The target was a protein containing an Activator of Hsp90 ATPase homologue 1/2-like C-terminal domain. Its binding site combined several helices, a strand and neighboring loops, and the binder was a helical miniprotein of 88 residues. All structures and binding outcomes here came from computation, and none was measured.

Target sequence: MKPTSEKSTRTPRAKKPALRTTTIKQKEFIRAKPVEIYDALLNEQKHSAFTGARATCERRVGGRFTAWDGYISGKNLKLENASRIVQEWKTTEWPSGCKPSLLELKFKVKGRGTEVTMIQKNVPSIQADNYRRGWIDYYWQPLKKYFSGNRWKTSFEF

Starting binder: QESLAELMKDAERLMRQLKKTSNSRESKFLERHMRRVLEQMRRALKEQRRARERGASKEEQERIEIRIRFYRRRLDIYREMMRELLRQ

Computed backbone of the complex, before any changes:
């Protein structure tokens, strides 16, 4: 027996089915210190330099950012110096009604460089392969090139 | 390999076809974003021509080429999504 104060349970008109989402996971090694990679991603001049396209960043929790001439946009959710970045992240290709992805980057010292672990949740499945390749082509490879200039430095130079 | 001019012409054709056959939110979304990418592509191509004419540095010309390649990939994505909608 239903409560006497129960409101109508009639559902709204059927909505279009939500697009399926998936998680992207990537792990990369970059020959630079964690703080250097962390800073390059959050400093708009360095971010613009390694990508070749304009980036902006309000470097604080709750601050907004853009990259790739405004193609990428989002909001900083966590900024743990040299160790972890969490962001809401979307593009101008993001389907209507979909939440931004949740992007997490972790930086851990590994040998003479940094292991960067990326987990990006809530990525629309139809776009996932493009973003998987996009991270490699437009972020990881450019970052590796950006930091490659240290190969001639030796511990004995002083 | 499809030339960039052929790709852009095809993108405009797909937008016209989609507009004739659909008024859905998805079709309007794709048309809007395809049009934006085409505009960005045209601007980048104009910038490339101007940079070549004034003898811009190799680095500047390379940055423009990266952007053109980036926008080409976006056009490929939107064209595929439009073809999918037209098949419905």
């Amino acid at each position: 027996m239903k409560p006497t104060s129960e409101k109508s349970t009639r559902t709204p008109r059927a909505k279009k089915p939500a697009l399926r989402t998936t998680t992207i996971k990537q792990k990369e090694f970059i020959r630079a210190k964690p703080v250097e990679i962390y800073d390059a991603l959050l400093n708009e001049q360095k971010h613009s330099a390694f990508t070749g396209a304009r980036a902006t960043c309000e470097r604080r929790v709750g601050g907004r950012f853009t990259a790739w001439d405004g193609y990428i946009s989002g909001k900083n959710l966590k900024l743990e110096n040299a160790s972890r970045i969490v962001q809401e992240w979307k593009t101008t290709e993001w389907p209507s009604g979909c939440k931004p992805s949740l992007l997490e980057l972790k930086f851990k010292v590994k040998g003479r460089g940094t292991e960067v672990t990326m987990i990006q949740k809530n990525v629309p499945s139809i776009q996932a392969d493009n973003y998987r390749r996009g991270w490699i082509d437009y972020y990881w490879q450019p970052l590796k090139k950006y930091f490659s200039g240290n190969r001639w430095k030796t511990s004995f130079e002083f | 390999q499809e030339s960039l001019a052929e790709l852009m012409k095809d993108a405009e054709r797909l937008m016209r076809q989609l507009k004739k056959t659909s008024n859905s939110r998805e079709s309007k979304f794709l048309e809007r974003h395809m049009r934006r990418v085409l505009e960005q592509m045209r601007r980048a191509l104009k910038e490339q021509r101007r940079a070549r004419e004034r003898g811009a540095s190799k680095e500047e010309q390379e940055r423009i080429e990266i952007r053109i390649r980036f926008y080409r990939r976006r056009l490929d994505i939107y064209r595929e999504m439009m073809r999918e909608l037209l098949r419905q």

## Variant 1: positions 67, 69 and 73

Proline in place of Arg67, methionine in place of Arg69 and lysine in place of Arg73 made the binder a poorer predicted partner than the starting design. No reliable pose emerged. Arg67 had formed a salt bridge with the target's Asp69, and proline both removed that charge and probably disrupted the third helix.

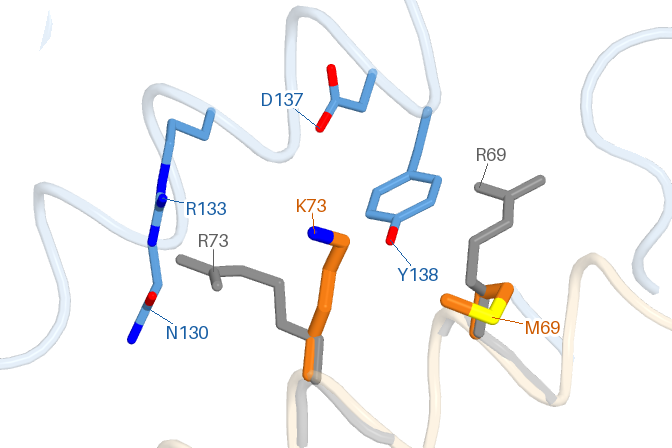
Lys73 and Met69, overlaid on the earlier pose near target Asn130, Arg133, Asp137 and Tyr138, with old side chains gray, new ones orange and target residues blue. Only one of the repeated predictions is pictured each time, with dashes for its possible hydrogen bonds; the text follows the consensus of the predictions, so the two can differ.

## Variant 2: positions 36 and 70

The variant with glutamate in place of Arg36 and threonine in place of Phe70 showed reduced predicted binding and could not be placed confidently. Arg36 had only grazed the target, but Phe70 had nestled against its Trp68, Tyr71 and Tyr138. Threonine was probably too small for that aromatic cluster.

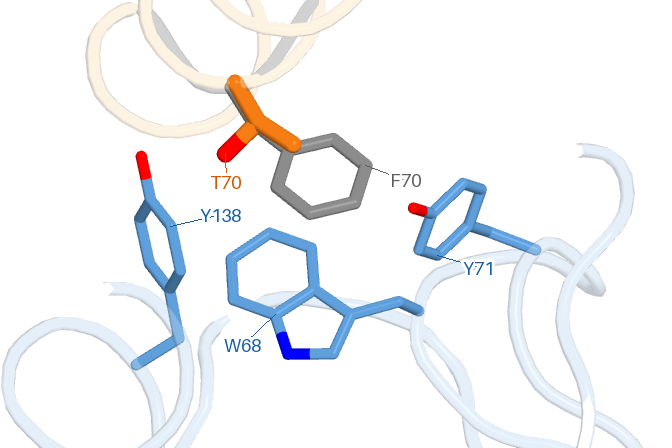
Threonine in place of Phe70, overlaid on the earlier pose beside target Trp68, Tyr71 and Tyr138.

## Variant 3: positions 26, 71 and 74

After valine in place of Glu26, lysine in place of Tyr71 and asparagine in place of Arg74, predicted affinity fell. The pose became uncertain, perhaps because several polar links were disturbed together. Glu26 had paired with the target's Lys16, the binder's Tyr71 had hydrogen-bonded to target Asp69, and Arg74 had engaged target Tyr71 and Glu93.

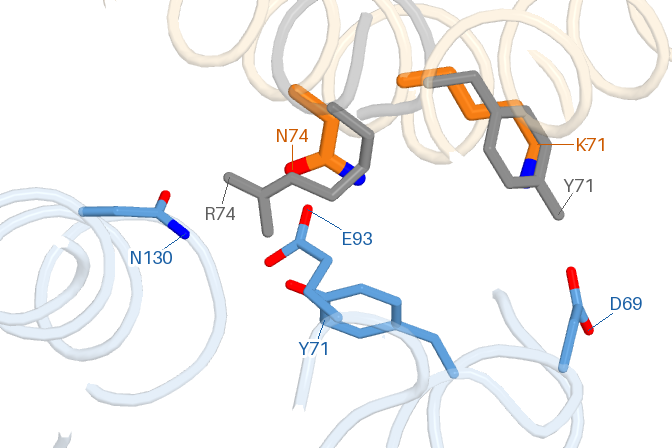
Binder Asn74 and Lys71 with target Asp69, Tyr71, Glu93 and Asn130.

## Variant 4: positions 74 and 78

The variant with histidine in place of Arg74 and lysine in place of Tyr78 was predicted to bind less favorably than the starting design. Again there was no dependable pose. Both original residues had met the target's Glu93, and the shorter, mostly neutral histidine was unlikely to reproduce arginine's salt bridge.

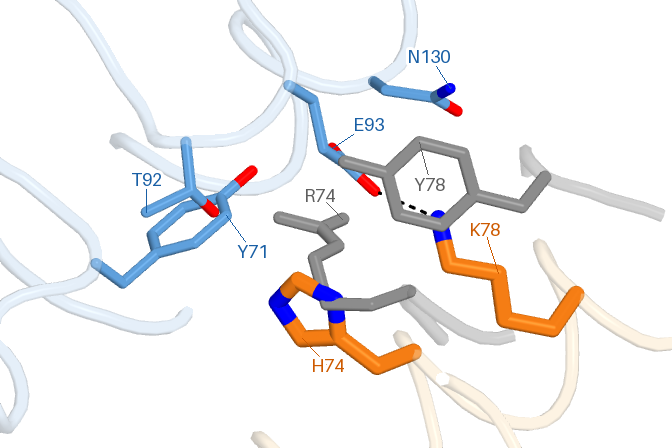
His74 and Lys78 with target Tyr71, Thr92, Glu93 and Asn130.

## Variant 5: position 33

Asparagine in place of His33 made the binder far superior in predicted binding, and this became the current lead. Histidine had hydrogen-bonded to the backbone of the target's Thr92. Asparagine kept that bond, added one to the side chain and settled against the residue, suggesting that a compact amide fitted this loop better. The pose also shifted, bringing the binder's Ile66 onto target Tyr138 and its Arg67 onto target Trp68.

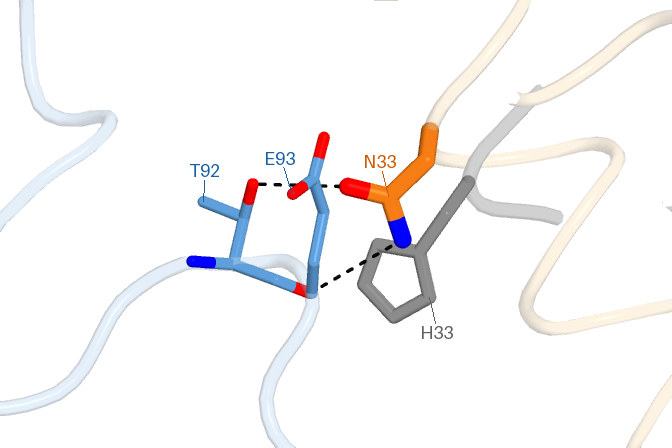
Asparagine in place of His33, beside target Thr92 and Glu93.

## Variant 6: positions 29, 69 and 77

The variant with glutamine in place of Phe29, alanine in place of Arg69 and phenylalanine in place of Ile77 showed improved predicted binding, and all three were carried forward. Position 29 traded packing against the target's Glu93 for a hydrogen bond to its Trp94 backbone. Phe77 rested on target Gln127, where isoleucine had merely brushed Asn130, and Ala69 lightly touched target Tyr138. Their separate contributions remained unknown.

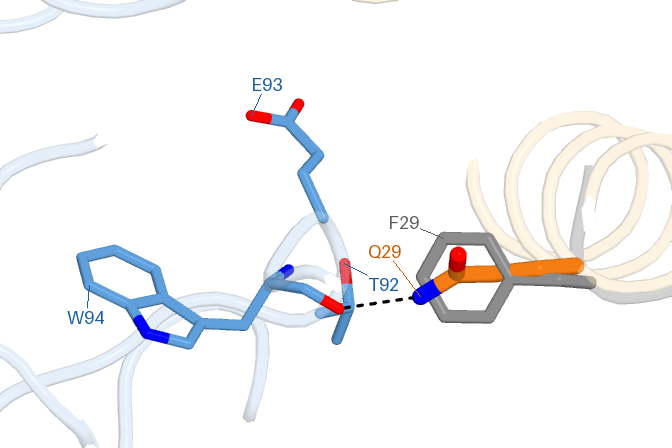
Glutamine in place of Phe29, with target Thr92, Glu93 and Trp94.

## Variant 7: positions 33, 71 and 73

With arginine in place of Asn33 and phenylalanine in place of both Tyr71 and Arg73, predicted affinity dropped sharply. The pose shifted, Arg33 left the target's Thr92 for Glu93, and Gln29 lost its bond to target Trp94. Lacking a hydroxyl, Phe71 could not bond to target Asp69. Phe73 gave up a salt bridge with target Asp137 but lay along that helix, so it was not necessarily at fault.

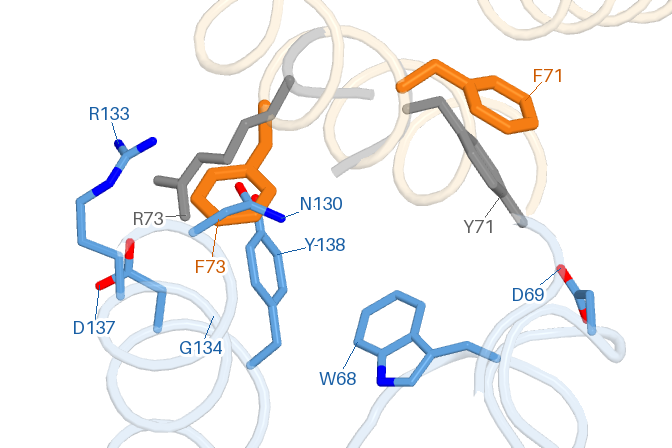
Phe73 and Phe71 with target Trp68, Asp69, Asn130, Arg133, Gly134, Asp137 and Tyr138.

## Variant 8: positions 33 and 70

With glycine in place of both Asn33 and Phe70, the modelled complex was far less favorable than the current lead's. No credible pose remained. The side chains that had held the target's Thr92 and its aromatic cluster were gone, and glycine may also have loosened both helices.

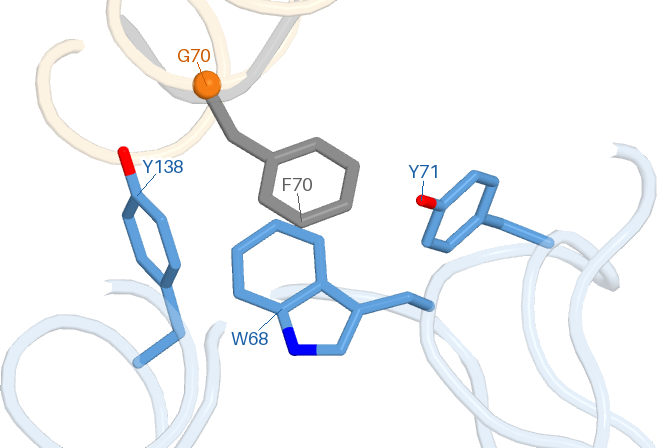
Glycine in place of Phe70, overlaid on the earlier pose near target Trp68, Tyr71 and Tyr138.

## Variant 9: positions 33, 63 and 70

Glutamate in place of Asn33, lysine in place of Arg63 and isoleucine in place of Phe70 left the binder far inferior in predicted binding. Its placement was unresolved. Glutamate could not donate hydrogen bonds as asparagine had, and branched isoleucine offered the target's aromatic cluster no flat ring. The effect of changing Arg63, which had rested on target Gly52, was unclear.

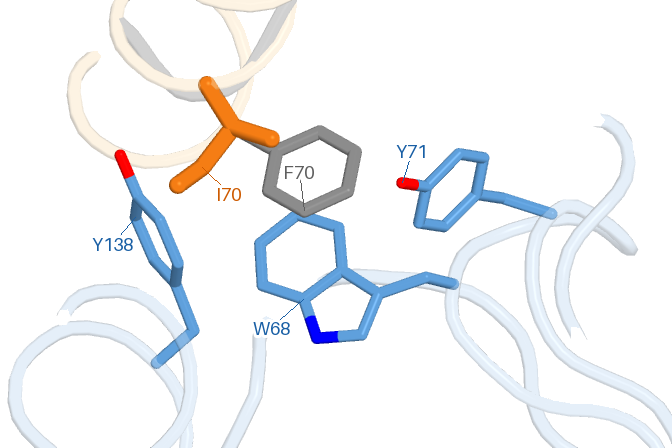
Isoleucine in place of Phe70, overlaid on the earlier pose near target Trp68, Tyr71 and Tyr138.

## Variant 10: positions 63 and 73

The variant with glutamine in place of Arg63 and tryptophan in place of Arg73 showed stronger predicted binding and became the current lead. Gln63 stayed against the target's Gly52 and added a bond to its backbone. Arg73 had paired with target Asp137 but sat near the like charge of Arg133. Trp73 instead covered target Asn130, Gly134 and Tyr138, where glycine plausibly left room for a broad ring. Together the changes prevailed despite also losing Arg67's salt bridge.

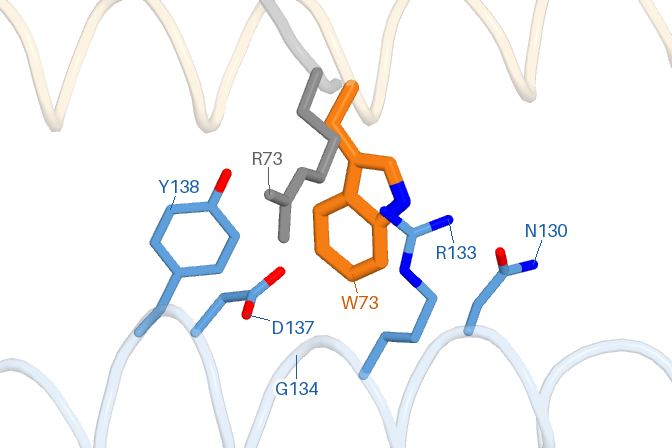
Tryptophan in place of Arg73, with target Asn130, Arg133, Gly134, Asp137 and Tyr138.

## Variant 11: positions 66, 74 and 88

After leucine in place of Ile66, glycine in place of Arg74 and aspartate in place of Gln88, predicted affinity fell steeply. Leu66 reached more of the target than isoleucine had, and position 88 made no lasting contact. Gly74, however, abandoned the target's Tyr71 and Glu93. The pose moved and Gln29 and Asn33 lost hydrogen bonds, making glycine the likeliest cause.

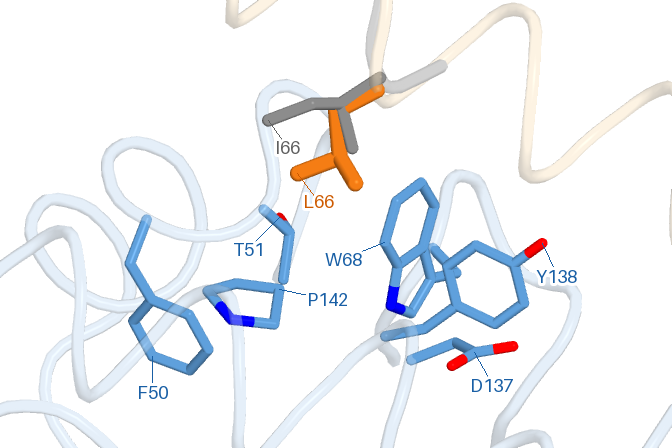
Leucine in place of Ile66, with target Phe50, Thr51, Trp68, Asp137, Tyr138 and Pro142.

## Variant 12: positions 25 and 88

The variant with lysine in place of Arg25 and leucine in place of Gln88 was computed to bind about as favorably as the current lead, and was not kept. Arg25 had only skimmed the target's Ser96, and neither new residue made steady contact. Arg36 lost its bond to the backbone of target Asp69, with little apparent cost.

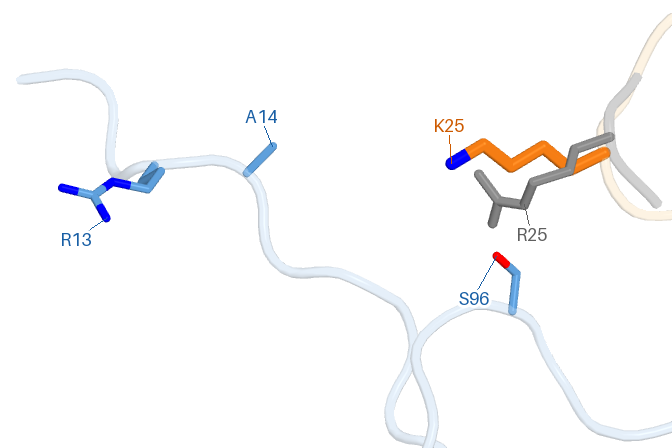
Lysine in place of Arg25, with target Arg13, Ala14 and Ser96.

## Variant 13: positions 26, 36 and 78

Glutamine in place of Glu26, lysine in place of Arg36 and leucine in place of Tyr78 made the binder inferior to the current lead in predicted binding. Position 26 was by now off the interface. Lys36 lost the backbone bond to the target's Asp69, and Leu78 touched target Glu93 without tyrosine's hydrogen bond. Gln29 and Asn33 also lost bonds, so the cost probably reflected a generally thinner polar network.

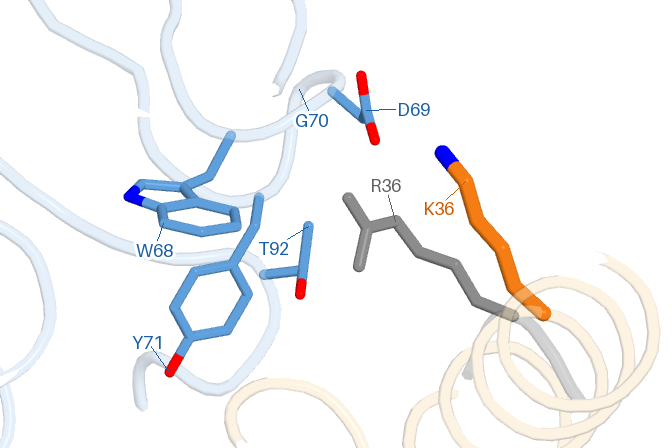
Lysine in place of Arg36, with target Trp68, Asp69, Gly70, Tyr71 and Thr92.

## Variant 14: position 77

The variant with tyrosine in place of Phe77 showed essentially unchanged predicted binding and was set aside. It added a hydrogen bond to the target's Gln127 and packing against Asn130, but the binder's Met81 left target Ile126. Gains and losses may have cancelled.

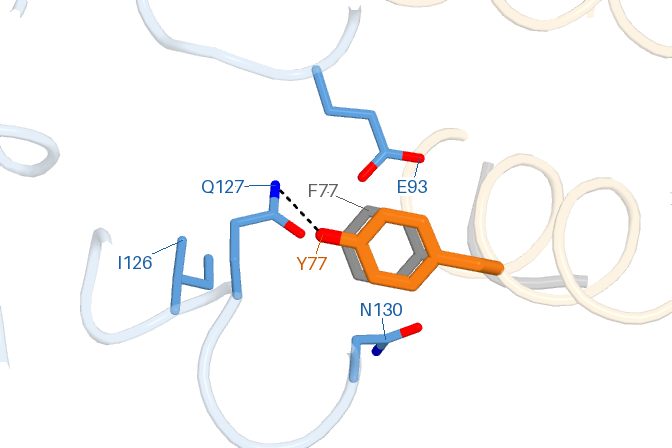
Tyrosine in place of Phe77, with target Glu93, Ile126, Gln127 and Asn130.

## Variant 15: position 84

After valine in place of Glu84, predicted affinity stayed about the same, and the current lead stood. Neither side chain engaged the target consistently. Met81 again left the target's Ile126, apparently without consequence.

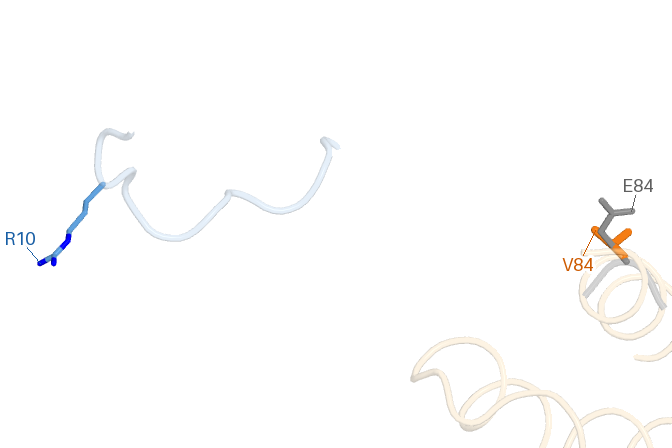
Valine in place of Glu84, with target Arg10.

## Variant 16: positions 66, 70 and 84

The variant with leucine in place of Ile66, histidine in place of Phe70 and tyrosine in place of Glu84 was predicted to bind more favorably, and became the current lead. Isoleucine had touched only the target's Tyr138, whereas leucine also reached Thr51, Trp68 and Pro142, as in variant 11. His70 preserved a ring against the aromatic cluster, and Tyr84 made no steady contact. The binder's Ala69 gained a backbone bond to target Tyr138, and Trp73 reached target Tyr71. This closer fit may have outweighed the loss of Arg74's salt bridge.

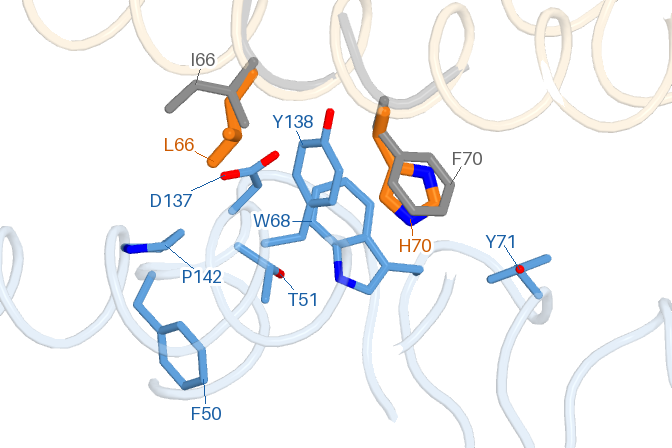
Leu66 and His70 with target Phe50, Thr51, Trp68, Tyr71, Asp137, Tyr138 and Pro142.

## Variant 17: positions 74 and 77

Isoleucine in place of Arg74 and tryptophan in place of Phe77 lowered predicted binding. Ile74 still touched the target's Tyr71, and Trp77 extended its reach to target Ile126. Yet Gln29 and Asn33 lost hydrogen bonds to target Thr92 and Trp94, suggesting that the new packing came at the expense of the grip on that loop.

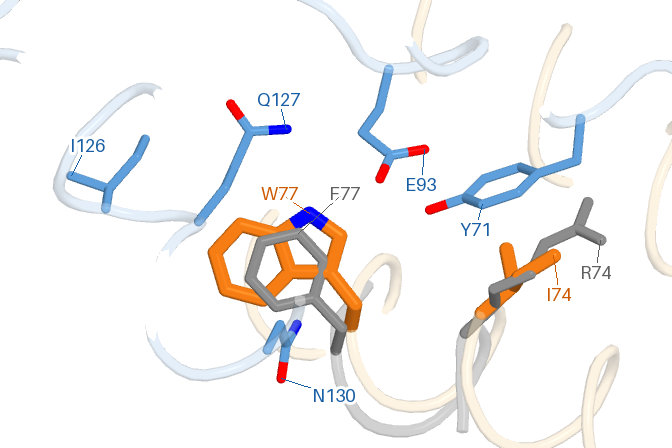
Trp77 and Ile74 with target Tyr71, Glu93, Ile126, Gln127 and Asn130.

## Variant 18: positions 9 and 34

The variant with arginine in place of Lys9 and glutamine in place of Met34 showed about the same predicted binding, and was not adopted. Neither position held steady contact with the target before or after.

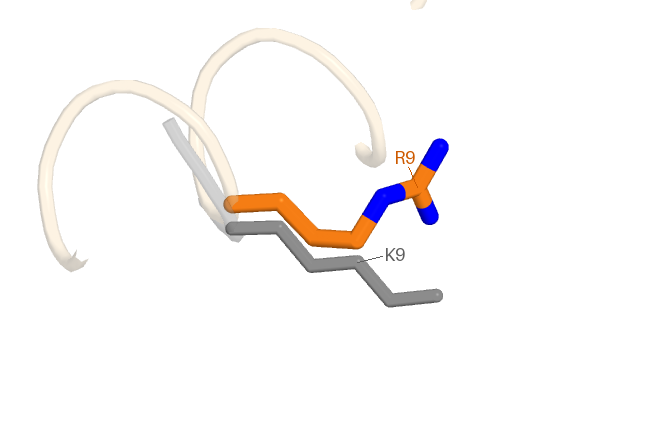
Arginine in place of Lys9, with no target residue close enough to draw.

## The final design

The best design was variant 16, which combined its substitutions with those of variants 5, 6 and 10. It was predicted to bind far better than the start, with a confidently modelled interface.

Final binder: QESLAELMKDAERLMRQLKKTSNSRESKQLERNMRRVLEQMRRALKEQRRARERGASKEEQEQIELRIAHYRWRLDFYREMMRYLLRQ

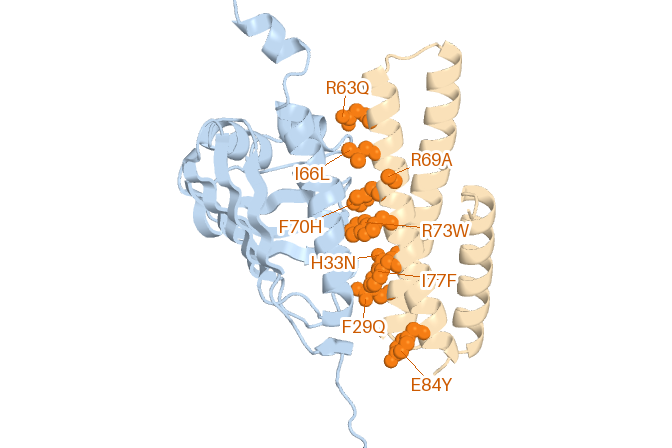
The final complex, with the target pale blue, the binder pale orange and side chains differing from the start as orange spheres.

## What this target wanted

On the binder's second helix, the predictions favored neutral amides, Gln29 and Asn33, bonding to the target's Thr92 to Trp94 loop. Asn33 was the only gain traced to a single substitution.

On the third helix, they favored Gln63 against the backbone of target Ala49 and Gly52, then leucine at 66, a small residue at 69 and a ring at 70 around the target's aromatic cluster. Tryptophan at 73 covered target Gly134, phenylalanine or tyrosine at 77 met target Gln127, and Tyr78 bonded to target Glu93. Most of these preferences came from combined substitutions.

The predictions argued against glycine or proline in the contacting helices, charged residues at 33, removing the ring at 70 and replacing Arg74, although each was tested only alongside other changes. Substitutions confined to peripheral positions made little predicted difference, and extra packing did not pay when the hydrogen bonds to the Thr92 loop were lost.